Side-chain replacements in a minibinder against a bacterial HxlR-type protein

The binder covers a lysine-rich surface of a bacterial HTH hxlR-type domain-containing protein, where helices lie beside strands and a loop. The surface offers positive charges, exposed backbone groups for hydrogen bonding, and tyrosine and valine side chains for nonpolar contact. The binder is a helical miniprotein of 84 residues.

Target sequence: MRSDCPISFLLDLFGDKWSFLVIRDLLQGKKFYKEFSASKEGIATNILSDRLKKLEANGIVVSKVCEELRTKKEYSLTEKGKDLIPIIIDMILWSDKYQEGLDVPEGLVEREQQDRQALITEIKAGL

Starting binder sequence: SEQAELLAFFEEEYRKIKYRFENESPTLDELADFVEALATMVFMSEDIFNESSDEGLRRRAAVAIGKYKALIGKVEARMAELAQ

A model of the two together, with the target as the first chain:
Amino acid sequence: MRSDCPISFLLDLFGDKWSFLVIRDLLQGKKFYKEFSASKEGIATNILSDRLKKLEANGIVVSKVCEELRTKKEYSLTEKGKDLIPIIIDMILWSDKYQEGLDVPEGLVEREQQDRQALITEIKAGL
Amino acid sequence: SEQAELLAFFEEEYRKIKYRFENESPTLDELADFVEALATMVFMSEDIFNESSDEGLRRRAAVAIGKYKALIGKVEARMAELAQ
């Protein structure tokens, strides 16, 4: 670890947009390399591969080989990875506050205001 | 061993993908399937390299990783051409 600053630690894990976009895709129910590479932001394959390795090495993501096709892996968030859900919610809320017209998930802001913990629990349960 | 069997399986899959890439005019969707398979084969070959104490298996895995990454690069270049 290059620094004992908690923010610096987090940036060493997620210090670029690609890591968070893969996490977003996992939260949306995507599981496969092809699905991550098809995202509209256009992540290059070498970057995607590097970020999946990093997320797995740091215990954020796990993967398993599909029984039907030994050349295909299914990716999912670990419990450590799911603990990023509150951070992702706050990124969405911050972006929505300062930029109009973003594709904010329907009802997210209202549900967070009504009961943030229930929202987090529901998102975790859907994974 | 299971590691040796898996590397042999990946080598056969590599040959099939390479043949199809070079000879069959794959669509963008098929090219994306090739990259997914090759990327998985890289991940699992890296696991073999890191976990095996058998120098022969480690050497086979290292050679395989290099070949699979090189083919990924070629497949991606064609995907970029077709997407324009």
């Amino acid at each position: 670890m290059r620094s004992d600053c908690p923010i610096s630690f987090l940036l060493d894990l997620f210090g670029d947009k690609w890591s968070f976009l893969v996490i977003r895709d996992l939260l949306q129910g995507k599981k496969f390399y092809k699905e991550f590479s098809a995202s509209k932001e256009g992540i290059a394959t070498n970057i995607l591969s590097d970020r999946l390795k990093k997320l797995e090495a740091n215990g954020i993501v796990v993967s398993k080989v599909c029984e039907e096709l030994r050349t295909k892996k299914e990716y999912s968030l670990t419990e450590k990875g799911k603990d990023l859900i509150p951070i992702i919610i706050d990124m969405i809320l911050w972006s929505d506050k300062y930029q109009e017209g973003l594709d904010v998930p329907e009802g997210l802001v209202e549900r967070e205001q009504q009961d943030r913990q229930a929202l987090i629990t529901e998102i975790k349960a859907g994974l | 061993s299971e590691q040796a069997e898996l590397l042999a399986f990946f080598e056969e899959e590599y040959r099939k993908i390479k043949y199809r890439f070079e000879n069959e005019s794959p669509t963008l969707d098929e090219l994306a399937d090739f990259v997914e398979a090759l990327a998985t084969m890289v991940f699992m070959s890296e696991d073999i390299f890191n976990e095996s104490s058998d120098e022969g298996l480690r050497r086979r895995a290292a050679v395989a990783i290099g070949k699979y990454k090189a083919l990924i690069g070629k497949v991606e270049a064609r995907m970029a051409e077709l997407a324009q």

All structures and binding outcomes here are computed predictions, and none has been checked by experiment.

In the starting design, binder helix 2 runs across the site from target Tyr33 and Lys34 to target Lys53 and Val65. Helix 1 rests against the target loop at Arg70 and Thr71, and helix 3 reaches target Thr45. Each candidate is made from the best design so far, called the incumbent, and is compared with it.

From what the model says, E46H likely diminishes binding greatly. In the starting design, Glu46 on binder helix 2 forms a salt bridge with target Lys53. Histidine is mostly uncharged at neutral pH and is a poor substitute for a carboxylate in such a pair. The candidate cannot be placed reliably on the target, so loss of the bridge is an inferred cause.

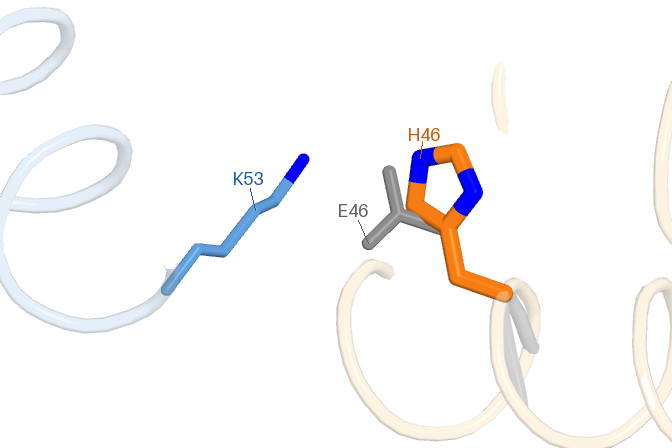
E46H laid onto the earlier design's pose, with the old side chain in gray, the new one in orange and target Lys53 in blue. Dashes in these pictures mark polar contacts in a single prediction; the text follows the consensus of the predictions, so the two can differ.

F9Y and D33R, when placed together in the incumbent, shift predicted binding unfavorably. On binder helix 1, Tyr9 lies against target Arg70 as phenylalanine does. On helix 2, Arg33 exchanges a salt bridge and packing with target Lys34 for a positive charge close to that lysine. Repulsion is the likelier cause, although the replacements are not separated here. New contacts elsewhere, with target Lys53 and Lys73, do not compensate.

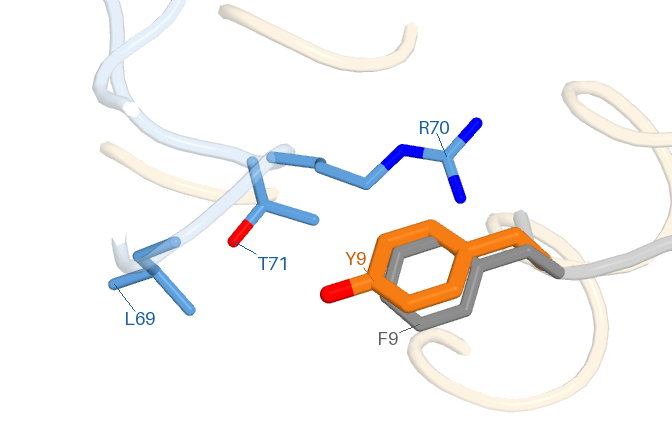
F9Y with target Leu69, Arg70 and Thr71.

Following A32E, predicted binding to the target is sharply reduced. Ala32 on binder helix 2 sits against target Lys34, so a glutamate might seem a natural partner, yet no dependable bound arrangement emerges. One possibility is that another acid crowds the negative charges of binder Asp29, Asp33 and Glu36, which already surround that lysine.

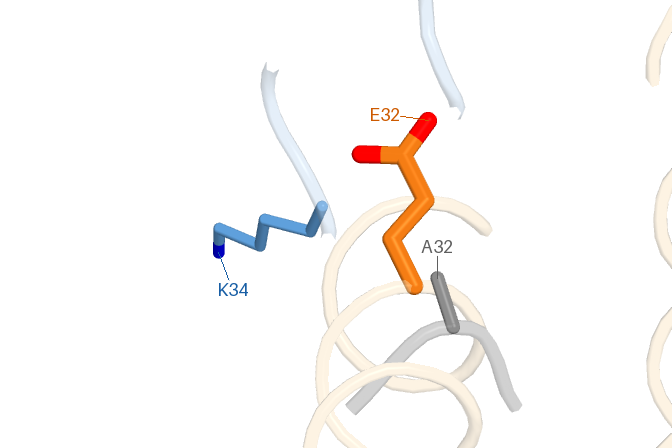
A32E beside target Lys34.

The model indicates that A37V with E76S likely weakens binding by a wide margin. Ala37 on binder helix 2 only grazes target Thr71, while Glu76 on helix 3 lies against target Thr45 and hydrogen bonds to it. Serine may be too short to reach, and branched valine may fit poorly in place of alanine. The candidate's position is uncertain, and neither replacement can be singled out. The starting design remains the incumbent.

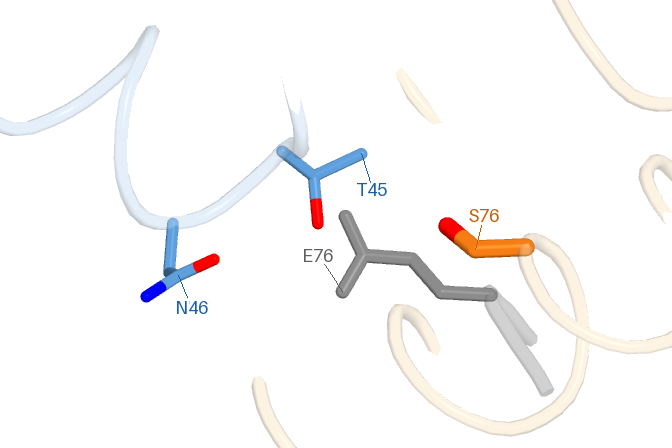
E76S with target Thr45 and Asn46.

E76D, when introduced into the incumbent, shifts predicted binding strongly in its favor. Binder Asp76 keeps the hydrogen bond to target Thr45 while giving up the packing of the longer glutamate, and binder Phe43 gains contact with target Tyr33. A shorter acid has less flexibility to lose on binding and may let the helices settle better on the surface. This candidate becomes the incumbent.

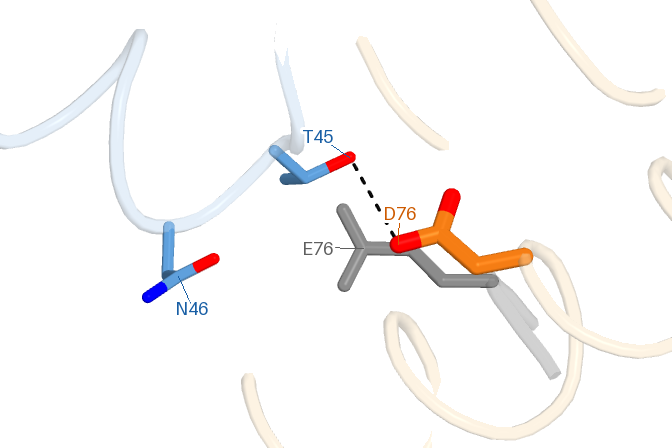
E76D with target Thr45 and Asn46.

Following E36I, computed binding falls steeply. Glu36, in the middle of binder helix 2, hydrogen bonds to the backbone of target Tyr33 and Lys34 and nestles against both residues and target Lys72. A carboxylate is well suited to accepting bonds from backbone amides, which an isoleucine side chain cannot do. That loss probably explains why the model finds no convincing complex.

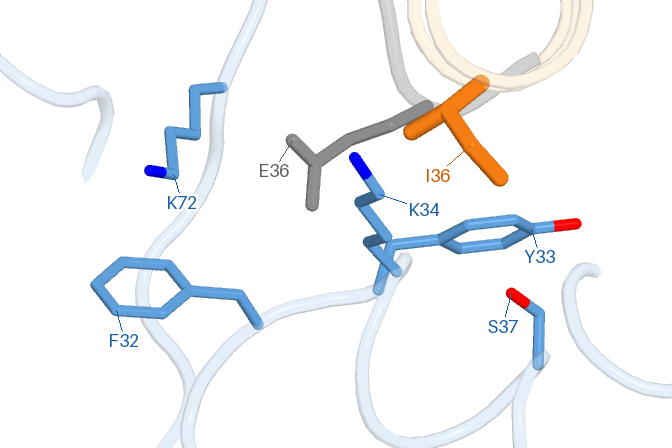
E36I among target Phe32, Tyr33, Lys34, Ser37 and Lys72.

According to the model, E46H, now in the design carrying Asp76, likely diminishes binding severely. The salt bridge to target Lys53 disappears, with binder His46 only brushing the lysine, and binder Phe43 loses its contact with target Tyr33. The similar result in both backgrounds suggests that the charge pair helps hold this end of helix 2 in place.

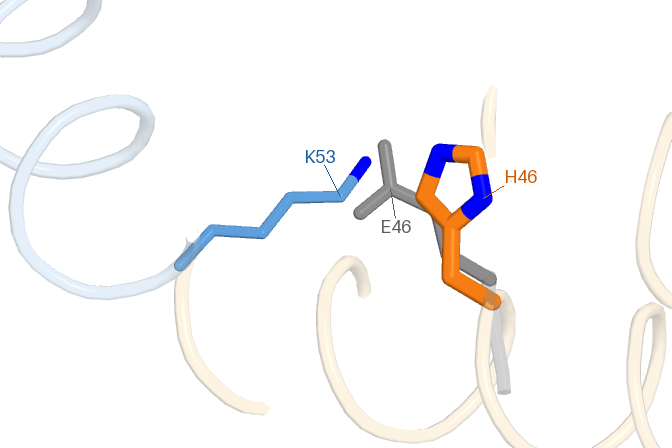
E46H beside target Lys53.

M44L and K69N, when placed in the incumbent, shift predicted binding favorably. Leu44 on binder helix 2 meets target Val65 and Lys73 just as methionine does, and binder Phe43 gains contact with target Lys73. Position 69 on helix 3 has no lasting target contact before or after. Leucine may fill the nonpolar patch with less flexibility, and removing a lysine may help near a positive surface, but their shares are unknown. Both are carried forward.

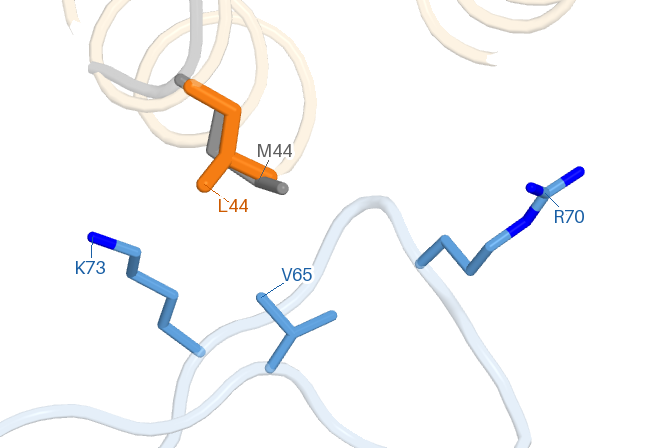
M44L with target Val65, Arg70 and Lys73.

Following T40N, predicted binding is essentially unaltered. Asn40 on binder helix 2 preserves threonine's hydrogen bond to the backbone of target Thr71 and stays against target Thr71 and Lys73. Both it and binder Glu36 lose packing with target Lys72, which suggests that this contact is dispensable while the hydrogen bond holds. The incumbent keeps Thr40.

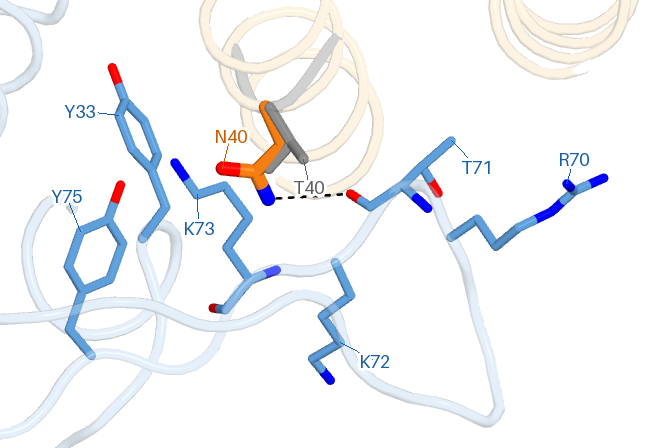
T40N with target Thr71, Lys72, Lys73 and nearby residues.

From what the model says, F9Y with A32Y likely has little effect on binding. Binder Tyr9 retains the contact with target Arg70. Binder Tyr32 extends beyond target Lys34 to Ser37 and Ala38, and binder Val35 gains contact with target Tyr33 and Thr45. The broader footprint brings no clear predicted benefit, for reasons the contacts do not reveal, and the pair is not adopted.

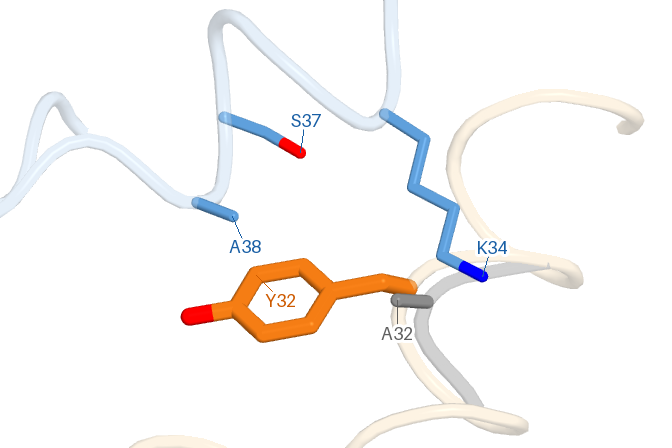
A32Y with target Lys34, Ser37 and Ala38.

E36Y, when placed in the incumbent, shifts modelled binding very unfavorably. It substitutes a bulky neutral ring for the binder carboxylate that engages the backbone of target Tyr33 and Lys34. No trustworthy placement results, presumably because the tyrosine hydroxyl cannot reproduce the geometry of those hydrogen bonds.

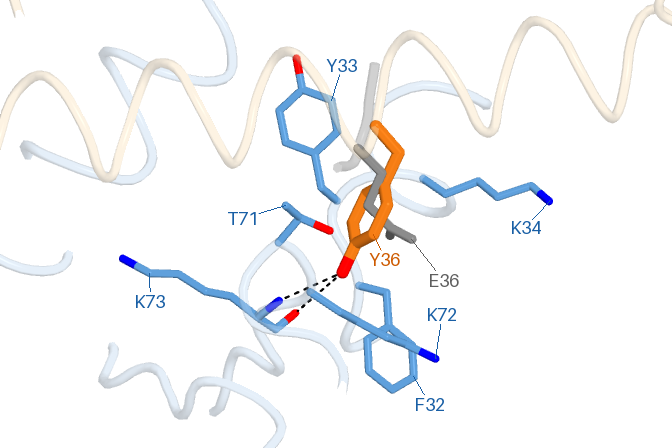
E36Y among target Phe32, Tyr33, Lys34, Lys72 and Lys73.

Following S25T, expected binding stays about the same. Position 25 lies in a binder loop, where neither serine nor threonine makes a persistent contact with the target. A conservative exchange away from the interface would be expected to matter little, and Ser25 is retained.

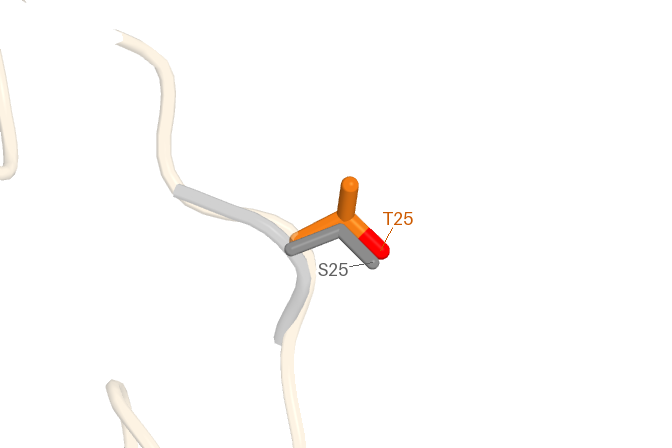
S25T, with no target residue close enough to be drawn.

The model suggests that F9Q with E36I likely diminishes binding greatly. The pair removes the binder ring that lies on target Arg70 and the carboxylate that bonds to the backbone of target Tyr33 and Lys34, leaving the bound arrangement unresolved. E36I alone causes a similar predicted loss in an earlier incumbent, so it may suffice here, and the effect of Gln9 is unknown.

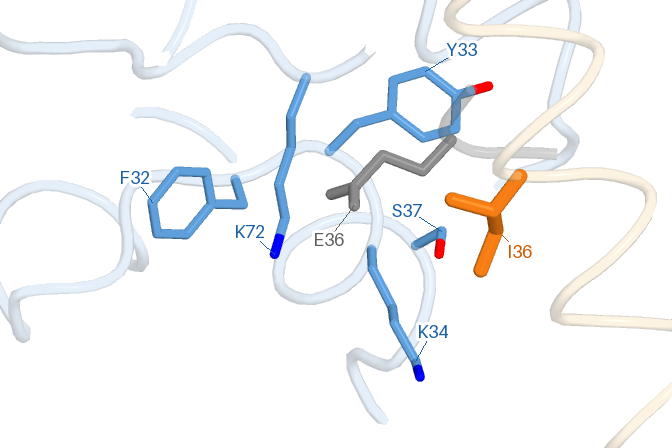
E36I with target Phe32, Tyr33, Lys34, Ser37 and Lys72.

A32Y, A39V, F49Y and M79K, when combined in the incumbent, shift predicted binding favorably. On binder helix 2, Tyr32 adds target Ser37 and Ala38 to the contact with Lys34, Val39 presents a larger nonpolar group to target Tyr33, and position 49 stays out of the interface. Lys79 on helix 3 comes just within reach of target Thr45, while binder Phe43 loses contact with target Tyr33 and Lys73. Fuller packing at positions 32 and 39 is a plausible explanation, but no replacement is isolated, and A32Y gives no clear gain when paired with F9Y. All four pass into the new incumbent.

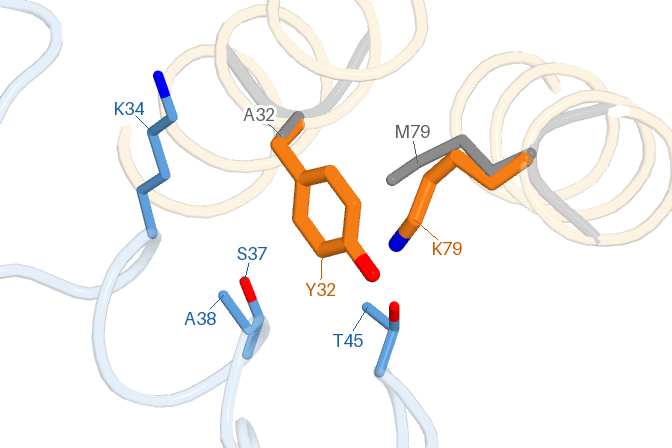
A32Y and M79K with target Lys34, Ser37, Ala38 and Thr45.

Following Y32W, V35T, E46V and D76H, predicted binding is greatly reduced. Binder Val46 cannot form the salt bridge with target Lys53, and binder His76 loses the hydrogen bond to target Thr45. The other changes look milder: binder Trp32 keeps target Lys34 and Ser37 but not Ala38, and binder Thr35, like valine, only skims target Tyr33 and Thr45. The lost polar interactions probably dominate, in line with the earlier results at position 46.

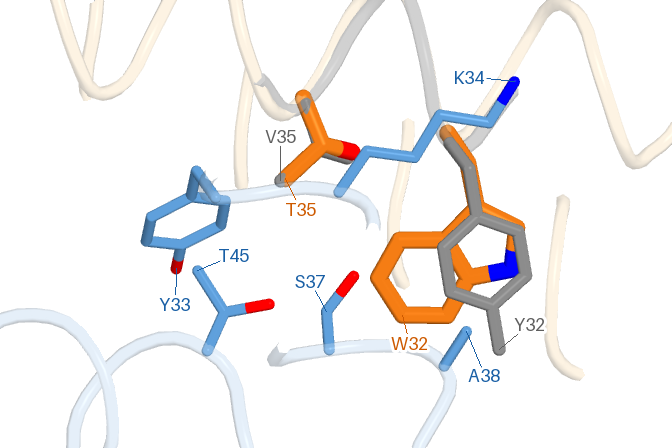
Y32W and V35T with target Tyr33, Lys34, Ser37, Ala38 and Thr45.

By the model's account, E36Y in the incumbent carrying Tyr32 and Val39 likely weakens binding severely. Binder Tyr36 lies against target Phe32, Tyr33, Lys34 and Lys72 and hydrogen bonds to the backbone of target Lys73. Packing with that lysine also passes from binder Leu44 to Thr40. However, the bonds to the backbone of target Tyr33 and Lys34 are gone, and the ring's new contacts apparently cannot make up for them.

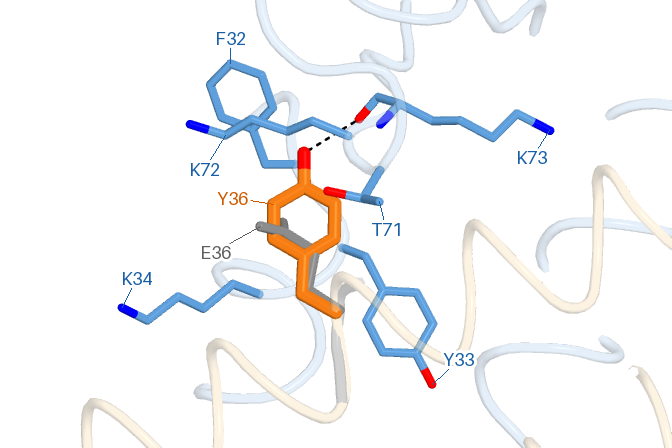
E36Y with target Phe32, Tyr33, Lys34, Thr71, Lys72 and Lys73.

F10R, E36M, V39H and L44E, when placed in the incumbent, shift computed binding very unfavorably. The model settles on no reliable complex, so only the old contacts guide interpretation. Binder Met36 lacks the carboxylate that holds the target backbone. The other replacements put charged or polar groups where binder Phe10 meets target Thr71, Val39 meets target Tyr33, and Leu44 meets target Val65 and Lys73. Any of these could contribute.

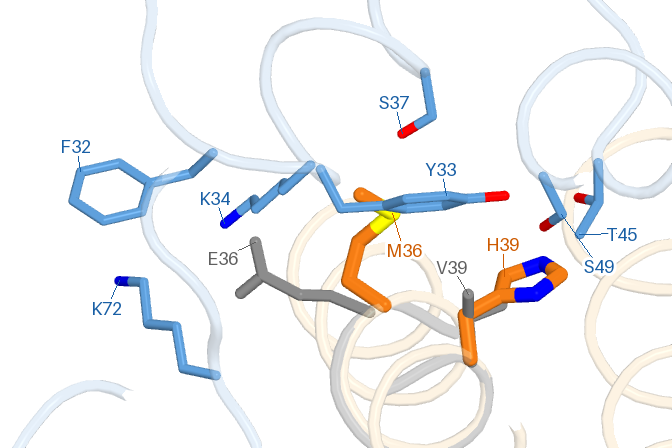
E36M and V39H laid onto the earlier design's pose, with target Tyr33, Lys34, Thr45, Ser49 and Lys72.

Following Y32R and E36L, predicted binding drops sharply. Arginine replaces the binder ring spanning target Lys34, Ser37 and Ala38 and may be repelled by the lysine, while leucine cannot hydrogen bond through its side chain. The candidate has no well-defined position on the target. Given the other replacements of binder Glu36, its loss could account for the result without any help from Arg32.

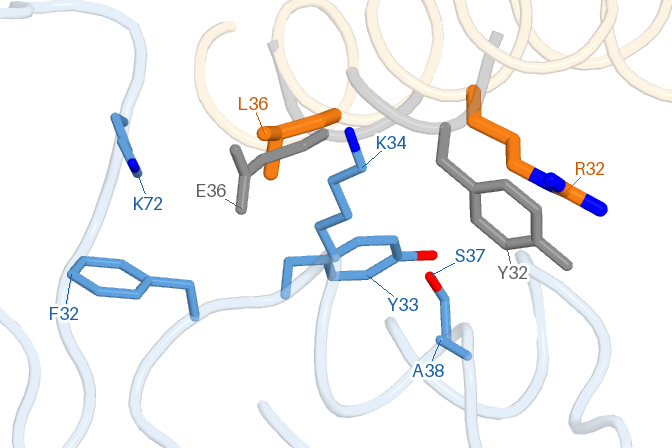
E36L and Y32R with target Tyr33, Lys34, Ser37, Ala38 and Lys72.

From what the model says, V39T with D76N likely diminishes binding. Binder Thr39 still rests on target Tyr33, and binder Asn76 still hydrogen bonds to target Thr45, so the contacts do not explain the decline. Threonine may be too polar for the aromatic surface, or a neutral amide may bond less strongly than a carboxylate. Neither replacement is kept.

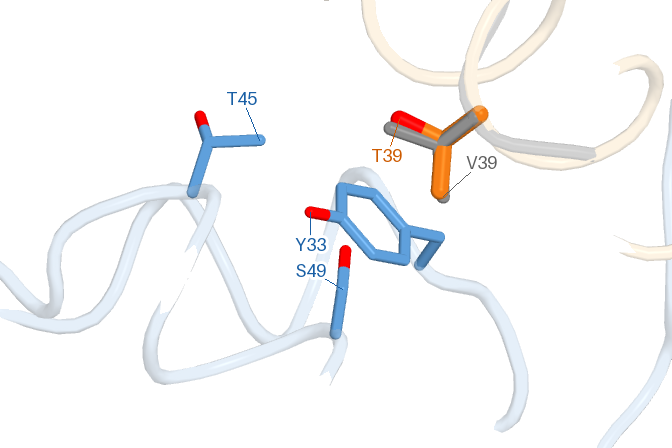
V39T with target Tyr33, Thr45 and Ser49.

The best design overall is the incumbent formed by adding A32Y, A39V, F49Y and M79K to the earlier E76D, M44L and K69N. Its predicted binding is far better than that of the starting design, and its interface is modelled with confidence.

Final binder sequence: SEQAELLAFFEEEYRKIKYRFENESPTLDELYDFVEALVTMVFLSEDIYNESSDEGLRRRAAVAIGKYNALIGKVDARKAELAQ

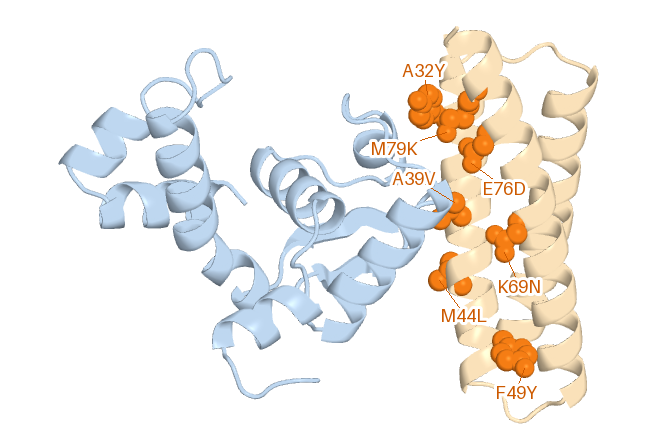
The whole final complex, with the target in pale blue, the binder in pale orange and side chains that differ from the start as orange spheres.

Against this target, the predictions favor a binder with precisely placed acids. The clearest preference is for glutamate at binder position 36, bonded to the backbone of target Tyr33 and Lys34, since every candidate with an aromatic or aliphatic residue there fares far worse. Glutamate is also favored at binder position 46, opposite target Lys53, and aspartate is much preferred to glutamate at position 76, opposite target Thr45. Binder Asp29 and Asp33 complete the charge pairing around target Lys34.

Between these polar anchors, the best-ranked design uses nonpolar and aromatic packing. Binder Tyr32 lies across target Lys34, Ser37 and Ala38, Val39 against target Tyr33, and Leu44 against target Val65 and Lys73, although each is supported only as part of a group of replacements. Binder Phe9, Phe10, Glu13 and Met41 cover the target loop, Phe43 meets target Ser49 and Lys53, and Ile72 meets target Thr45, with none of these varied alone. Binder position 40 accepts threonine or asparagine, both small polar residues that bond to the backbone of target Thr71. The predictions argue against neutralizing the anchoring acids, against trading their hydrogen bonds for bulk and, more tentatively, against positive charge beside target Lys34. They also disfavor glutamate at binder position 32, so even on this lysine-rich surface the expected value of an acid depends on where it sits.